# Interface substitutions in a minibinder for a PD-(D/E)XK endonuclease-like protein

A phenylalanine on a helix near the target's C terminus formed the centre of the binding site, with a tryptophan one turn away. The target was a PD-(D/E)XK endonuclease-like domain-containing protein, and the binder was a helical minibinder of 65 residues.

Target sequence: MAMPKDNPPAGGGKIVLSPSALNLFLECPKCFWLGKNRGIHRPAGAFPSLPGGMDSVLKKYFDKFRAQGALPPEIEGQVEGKLLDDQKFLREWRINRKGIRWYDEEQEAELMGALDDCLVVDGEQSRTTYYIPVDYKTRGWAAKEDSHSYYVNQLNCYTFLLEKNGFQTKNFAYLLFYSPREVNSDLGTKFPSGNLVPVLFNVEPRRVETDPAEAYKVFKAAVKTLRGSQPATHSTCQFCSWGNDFLTFE

Starting binder: MTEEDKKLLEYVKKKLEELDAKGEMTDEEFKELLSKVRANNSSEVNEEALKYFYKSPAFFLFMMR

Predicted complex (target, then binder):
């Protein structure tokens, strides 16, 4: 399939968008469009791999407590509910290529996202189980991920995806912020030798109200953008500034 | 894409690899490479060159200085 540089993308292919793709769309529609339609992706160094490695460690840590029907002690009493103990759903939701998915017949596009973890709350007077998204965030390594709009869109998408897959939500989610601390000198003198150093992390749970309808509005706008012509340069996008001299806009 | 365009892109790719091995890109080196890319009128060449620049560690460090 050919992609002429002056034509809009062919409309026959399935568009699949993720919360991170929608965050890019909100930050810079042009960078989003170029990545999806022309294969021109922002440099990977703006999105380092160390937070992803931390996610894998935290998933294993949480799974140990999940198997015991408990919460990690550092968040006990600070969040609602219990860790979801459904290996079928959670295993699939965590896989980047699977995730939680929803196909929009009207837009002919799919929203898909991988979820780090989930809490469940049973209704006191109902038989309804409510699903609360949980996202691990490592601070101090990601320069731009602390903006409110960045988290909120991602969490709106998870709430939306859960609802579209038939799971009830309470329209909020938790961010679990992990921030490294200096190693205590006493701790350093008592550690095993070799290639290990213990690093303490402060853990801050944060409740975030979500709006699944807003996720859908953003999703529709992003799909519309992909099917249109190349957007104008976003005035605050540092990557578009560097790219302008390379790109033809006429 | 002409054969001249392909030669230009290969030159840019090789030059970026040299700069990546050096571990830095100076203003003068960037301007020289950009000038060679801008000497063409093809948006296809411009887009392909930008892909090479965006994958270059030396250019990433240059952008972030």
């Amino acid at each position: 399939m050919a992609m002429p540089k002056d034509n809009p993308p062919a409309g026959g292919g399935k568009i699949v968008l993720s919360p991170s793709a929608l965050n890019l769309f909100l930050e810079c529609p042009k960078c989003f469009w170029l990545g999806k339609n022309r294969g021109i992706h922002r440099p990977a160094g703006a999105f380092p791999s160390l937070p992803g490695g931390m996610d894998s460690v935290l998933k294993k840590y949480f799974d140990k407590f999940r198997a015991q029907g408990a919460l990690p002690p550092e968040i006990e009493g600070q969040v609602e509910g219990k860790l979801l103990d459904d290996q079928k759903f959670l295993r699939e939701w965590r896989i980047n290529r699977k995730g939680i998915r929803w196909y929009d017949e009207e837009q002919e596009a799919e929203l898909m996202g991988a979820l780090d973890d989930c809490l469940v709350v049973d209704g006191e007077q109902s038989r309804t189980t409510y699903y609360i998204p949980v996202d691990y965030k490592t601070r101090g390594w990601a320069a731009k991920e602390d903006s409110h709009s960045y988290y909120v869109n991602q969490l709106n998408c998870y709430t939306f995806l859960l609802e579209k897959n038939g799971f009830q939500t309470k329209n909020f989610a938790y961010l679990l912020f992990y921030s490294p601390r200096e190693v205590n000198s006493d701790l350093g003198t008592k550690f095993p030798s070799g290639n290990l150093v213990p690093v303490l992390f402060n853990v801050e749970p944060r409740r975030v109200e979500t709006d699944p309808a807003e996720a859908y509005k953003v999703f529709k706008a992003a799909v519309k953008t992909l099917r249109g012509s190349q957007p104008a340069t976003h005035s605050t996008c540092q990557f578009c500034s560097w790219g302008n001299d390379f790109l033809t806009f006429e | 894409m002409t054969e001249e365009d392909k030669k230009l892109l290969e030159y840019v790719k090789k030059k970026l690899e040299e700069l990546d091995a050096k571990g830095e890109m100076t203003d003068e080196e960037f301007k020289e490479l950009l000038s060679k890319v801008r000497a063409n009128n093809s948006s296809e060449v411009n887009e392909e060159a930008l892909k090479y620049f965006y994958k270059s560690p030396a250019f990433f460090l240059f952008m972030m200085r």

All structures and binding effects described here were computed, not measured.

At the start, that phenylalanine, target F246, was surrounded by binder F30, L34, A49, L50 and F53. Target W242 lay against binder F30, F59, F62 and M63, while the binder's third helix also reached target R38 and the loop after it. Each mutant was made from the baseline, meaning the best design up to that point, and compared with it. All substitutions were in the binder.

## 1. F to Y at position 30

With F to Y at position 30, predicted binding came out much stronger than for the starting design. The ring, on the second helix, still rested on target W242 and F246, and its new hydroxyl formed a hydrogen bond with target D245. Adding a polar contact while preserving the aromatic packing probably explained the gain. This mutant became the baseline.

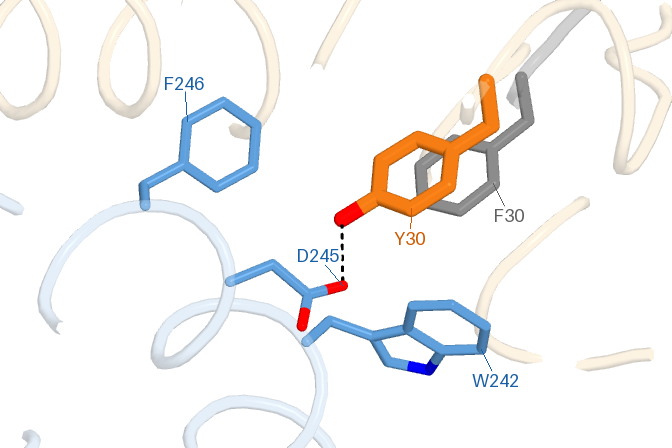
F to Y at position 30 beside target W242, D245 and F246, with the old side chain gray, the new one orange and target residues blue. Dashes in these pictures mark polar contacts in a single prediction; some don't hold up in repeat predictions, and the text doesn't count them.

## 2. E to A at position 47

Predicted affinity decreased sharply for the mutant with E to A at position 47. E47, on the third helix, had formed a salt bridge with target R38 and lain against target I40. The mutant could not be placed reliably on the target, plausibly because alanine has neither the charge nor the reach for those contacts. E47 was kept.

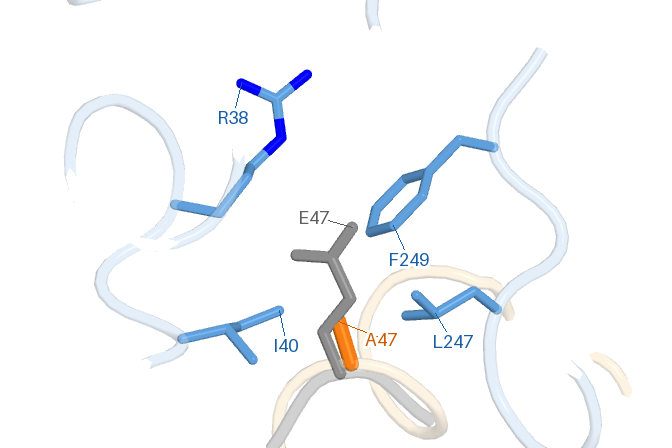
E to A at position 47, with target R38, I40, L247 and F249.

## 3. N to V at position 46

N to V at position 46 amounted to a large downgrade in modelled binding. N46, on the third helix, had hydrogen-bonded to the backbone of target F246. A valine side chain cannot make that bond, which may be why no dependable complex emerged. The baseline was unchanged.

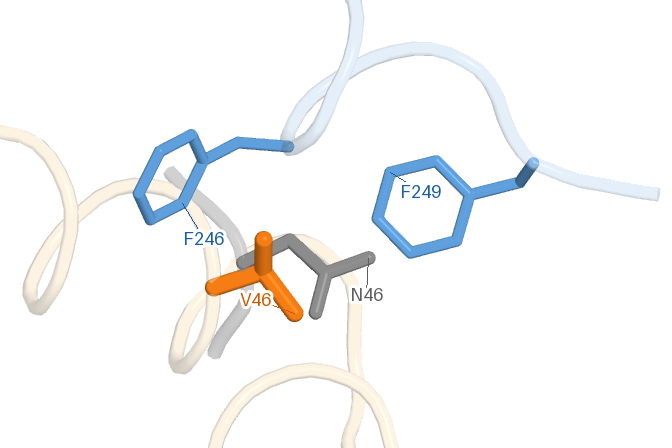
N to V at position 46, with target F246 and F249.

## 4. N to E at position 41 and L to I at position 50

N to E at position 41 and L to I at position 50 were evaluated together and badly hurt predicted binding. Loop residue N41 had only grazed target F249, whereas L50, on the third helix, had nestled among target I40, G243, F246 and L247. The mutant's binding mode was uncertain. Isoleucine branches closer to the backbone and may have fitted poorly, but the substitutions were not separated. Neither was kept.

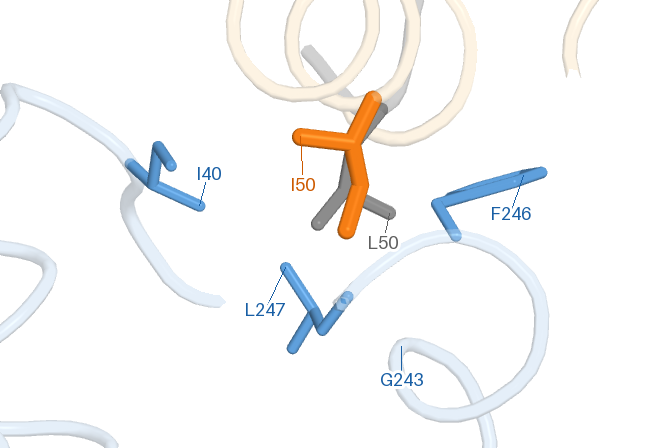
L to I at position 50, with target I40, G243, F246 and L247.

## 5. R to N at position 38

Set against the baseline, the mutant with R to N at position 38 was far inferior in computed binding. Binder R38 had extended from the second helix to hydrogen-bond with the backbone of target D245 and T248. Asparagine was probably too short to span that distance, and the mutant had no convincing placement. The arginine stayed.

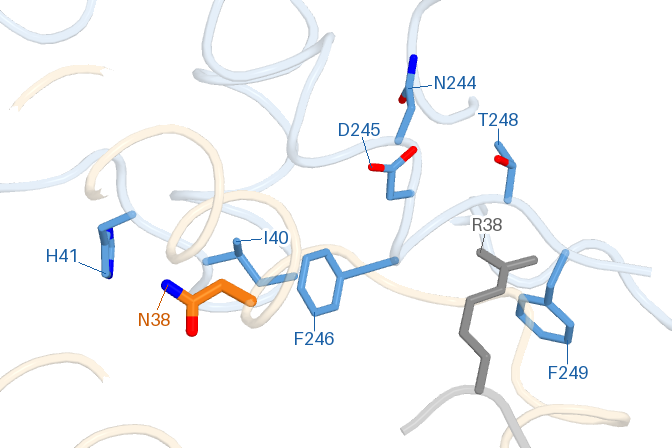
R to N at position 38, overlaid on the baseline's pose, with target residues including D245, F246 and T248.

## 6. E to G at position 47 and M to H at position 63

With E to G at position 47 and M to H at position 63, predicted binding came out much weaker than for the baseline. Glycine removed the side chain that paired with target R38, and it tends to destabilize helices. Histidine put a polar ring on the fourth helix, where flexible M63 had fitted against target F239 and W242. Either could have left the complex poorly defined, although mutant 2 suggested that losing E47 was enough. Both were discarded.

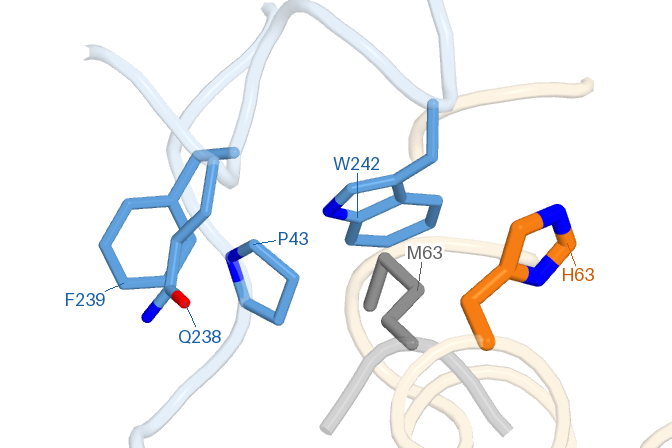
M to H at position 63, with target P43, Q238, F239 and W242.

## 7. F to A at position 62

Expected affinity fell steeply for the mutant with F to A at position 62. F62, on the fourth helix, had leaned on target W242, and without it no reliable bound structure was obtained. A methyl group presumably covered too little of the tryptophan's broad ring. F62 was retained.

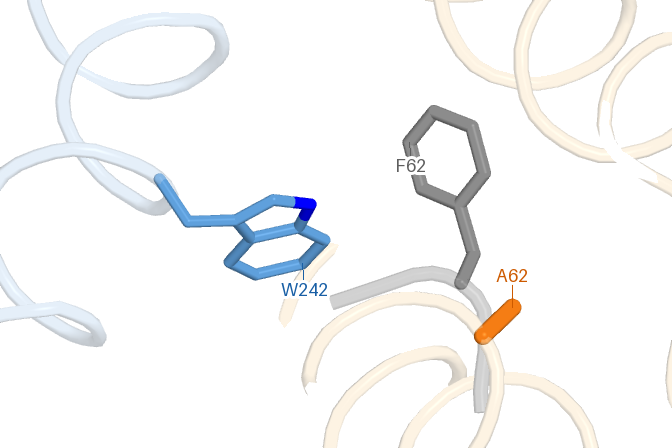
F to A at position 62, with target W242.

## 8. A to L at position 49

A to L at position 49 was a major downgrade in predicted binding. A49, on the third helix, had sat directly against target F246. The mutant could not be positioned with confidence, suggesting that there was too little room for leucine despite its hydrophobic character. Alanine remained.

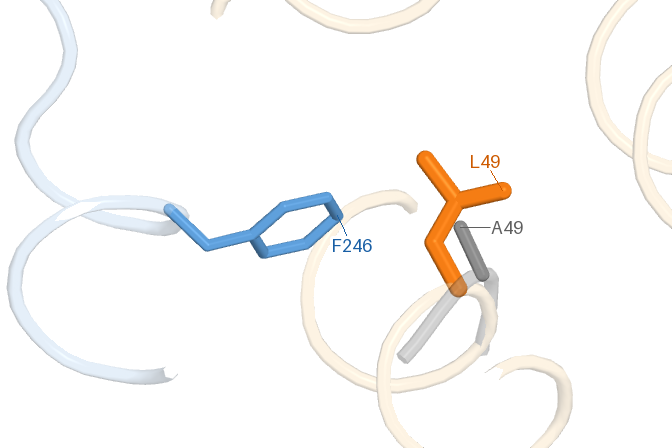
A to L at position 49, with target F246.

## 9. Y to F at position 54 and M to N at position 63

Evaluated as a pair, Y to F at position 54 and M to N at position 63 greatly impaired modelled binding. Y54, on the third helix, had contacted target I40 and P43 and hydrogen-bonded to the backbone of target F239. The substitutions removed its hydroxyl and put a shorter, polar residue where M63 had met target F239 and W242. No trustworthy complex resulted, and this mutant alone could not show which change mattered. Neither was carried forward.

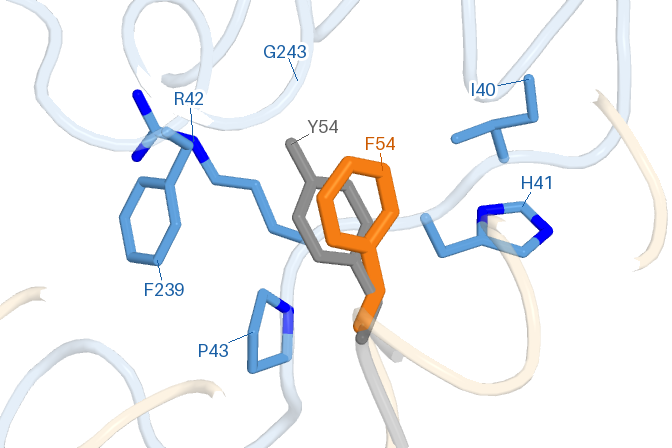
Y to F at position 54, overlaid on the baseline's pose, with target residues including I40, P43 and F239.

## 10. N to R at position 46

Compared with the baseline, the mutant with N to R at position 46 was superior in predicted binding. Arginine kept the hydrogen bond to the backbone of target F246, added one to that of T248, and lay along F246 and F249. Binder Y54 also gained contact with target H41. A longer hydrogen-bond donor appeared to suit this mix of accessible backbone and aromatic rings. R46 entered the baseline.

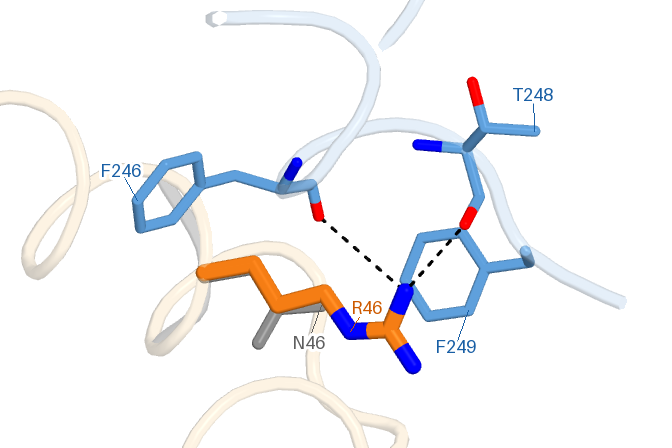
N to R at position 46, with target F246, T248 and F249.

## 11. R to M at position 46

With R to M at position 46, computed binding came out far weaker than for the baseline. Methionine offered much of arginine's length but could not donate hydrogen bonds to the backbone of target F246 and T248. The bound arrangement was uncertain, as with valine, which suggested that nonpolar contact alone was insufficient here. R46 was kept.

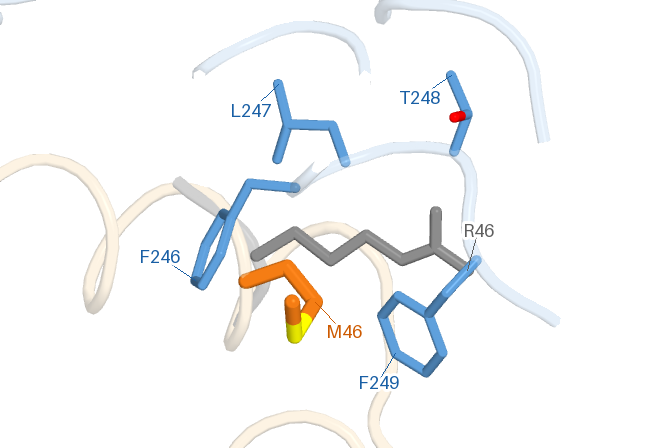
R to M at position 46, with target F246, L247, T248 and F249.

## 12. Y to F at position 54

Predicted affinity was roughly maintained with Y to F at position 54 alone. Phenylalanine lost the hydrogen bond to target F239 and the contacts with target H41 and R42, but stayed against I40 and P43 and now packed against F239. Binder F60 lost touch with target G45. The hydroxyl thus seemed dispensable, making M to N the likelier cause of the loss in mutant 9, although the baselines differed. Y54 stayed.

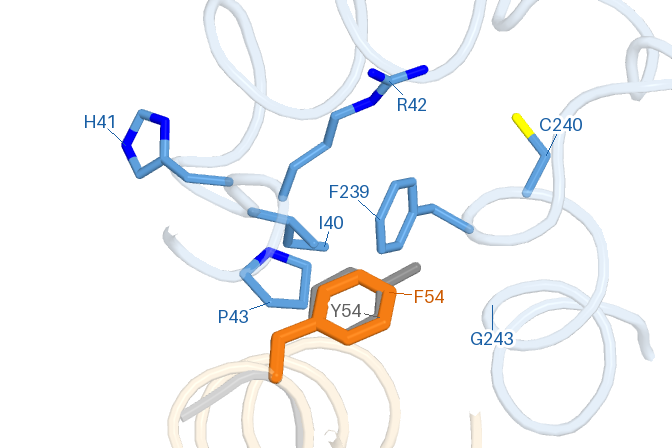
Y to F at position 54, with target residues including I40, H41, R42, P43 and F239.

## 13. N to K at position 41 and S to L at position 43

N to K at position 41 with S to L at position 43 represented an upgrade in predicted binding. In the loop, K41 rested against target F249, which asparagine had only brushed. On the third helix, L43 met the same ring with a larger, nonpolar side chain in place of serine. Better coverage of F249 was a plausible cause, though neither substitution could be credited alone. Both joined the baseline.

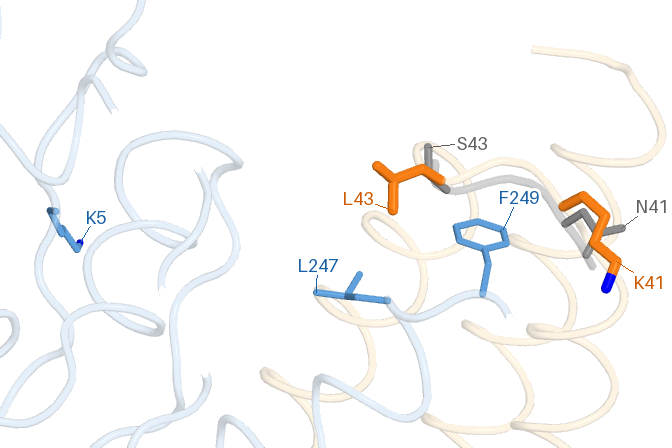
S to L at position 43 and N to K at position 41, with target K5, L247 and F249.

## 14. N to M at position 40

On evaluation, N to M at position 40 severely hurt modelled binding. Both residues made only glancing contact with target F249 from the loop, so local contacts did not explain the result. Elsewhere, binder Y30 lost its hydrogen bond to target D245, and binder R46 and A49 lost their packing against target F246. An altered loop may have shifted the adjoining helices. N40 was retained.

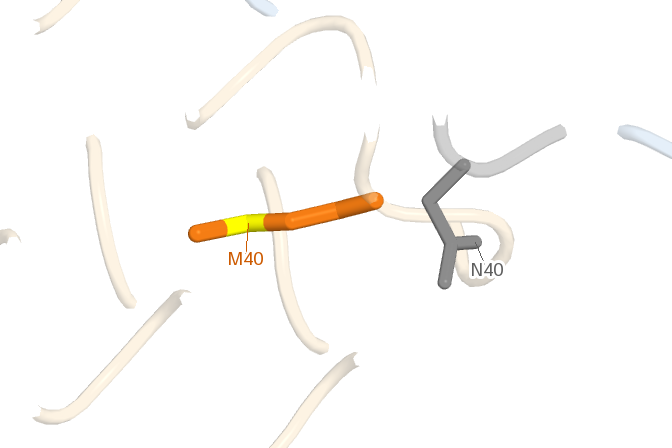
N to M at position 40, with no target residue near enough to be drawn.

## 15. F to I at position 53

Against the baseline, the mutant with F to I at position 53 proved inferior in predicted binding. Isoleucine still touched target F246 from the third helix, but binder R46 and A49 no longer packed against that residue, and binder M64 lost contact with target Q238. Binder R38 gained a salt bridge with target E250, and binder Y54 a hydrogen bond to the backbone of target G243. These gains apparently did not offset the poorer packing, and F53 was kept.

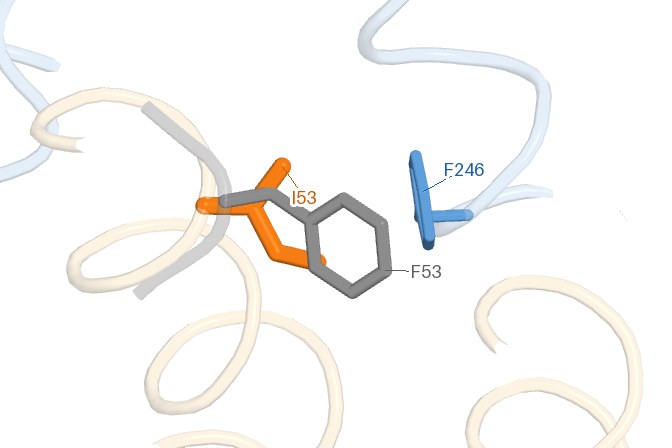
F to I at position 53, with target F246.

## 16. R to L at position 46

With R to L at position 46, expected binding came out much weaker than for the baseline. Leucine could not replace arginine's hydrogen bonds to the backbone of target F246 and T248, and no well-defined complex was found. Together with valine and methionine, it pointed to a need for a side-chain donor here. The baseline was unchanged.

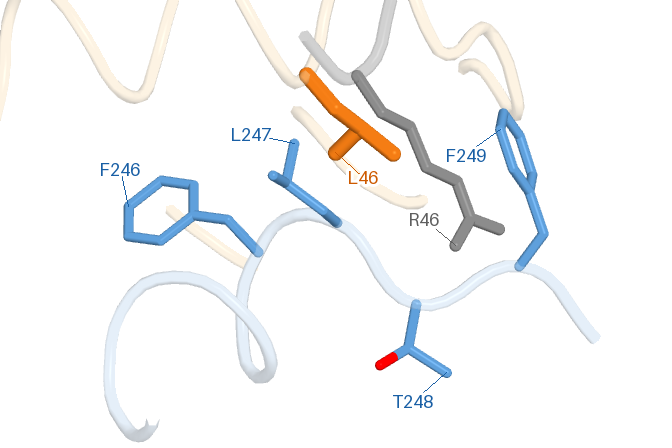
R to L at position 46, with target F246, L247, T248 and F249.

## Final design and preferences of the site

The best design overall was mutant 13: MTEEDKKLLEYVKKKLEELDAKGEMTDEEYKELLSKVRANKSLEVREEALKYFYKSPAFFLFMMR

It differed from the start at Y30, K41, L43 and R46. Its predicted binding was far stronger, and its interface was modelled with confidence.

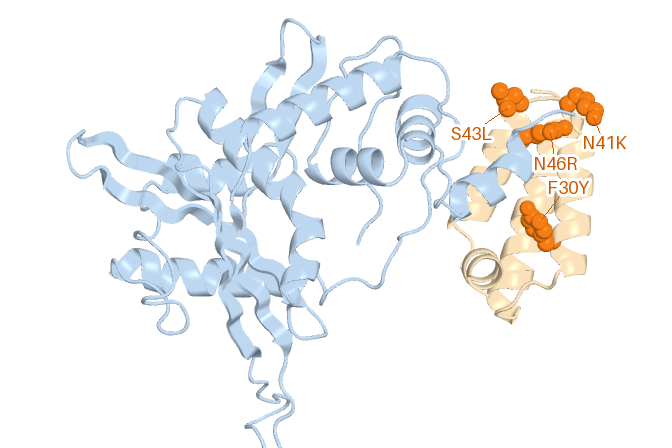
The whole final complex, with the target pale blue, the binder pale orange and the side chains that differ from the start as orange spheres.

The predictions favored a closely fitted hydrophobic surface around target F246 and W242. On the binder, this meant aromatic rings at positions 53 and 62, a small residue at 49, and a tyrosine at 30 that could also bond to target D245. Leucine at 50 and methionine at 63 belonged to this surface, though they were changed only in paired substitutions. Either tyrosine or phenylalanine served at 54.

Around that core, the predictions favored arginines at binder positions 38 and 46 to reach the target backbone, glutamate at 47 to pair with target R38, and lysine at 41 together with leucine at 43 against target F249. They argued against nonpolar residues at binder position 46, shorter side chains at 38, 47 or 62, added bulk at 49, isoleucine at 53, and methionine at loop position 40.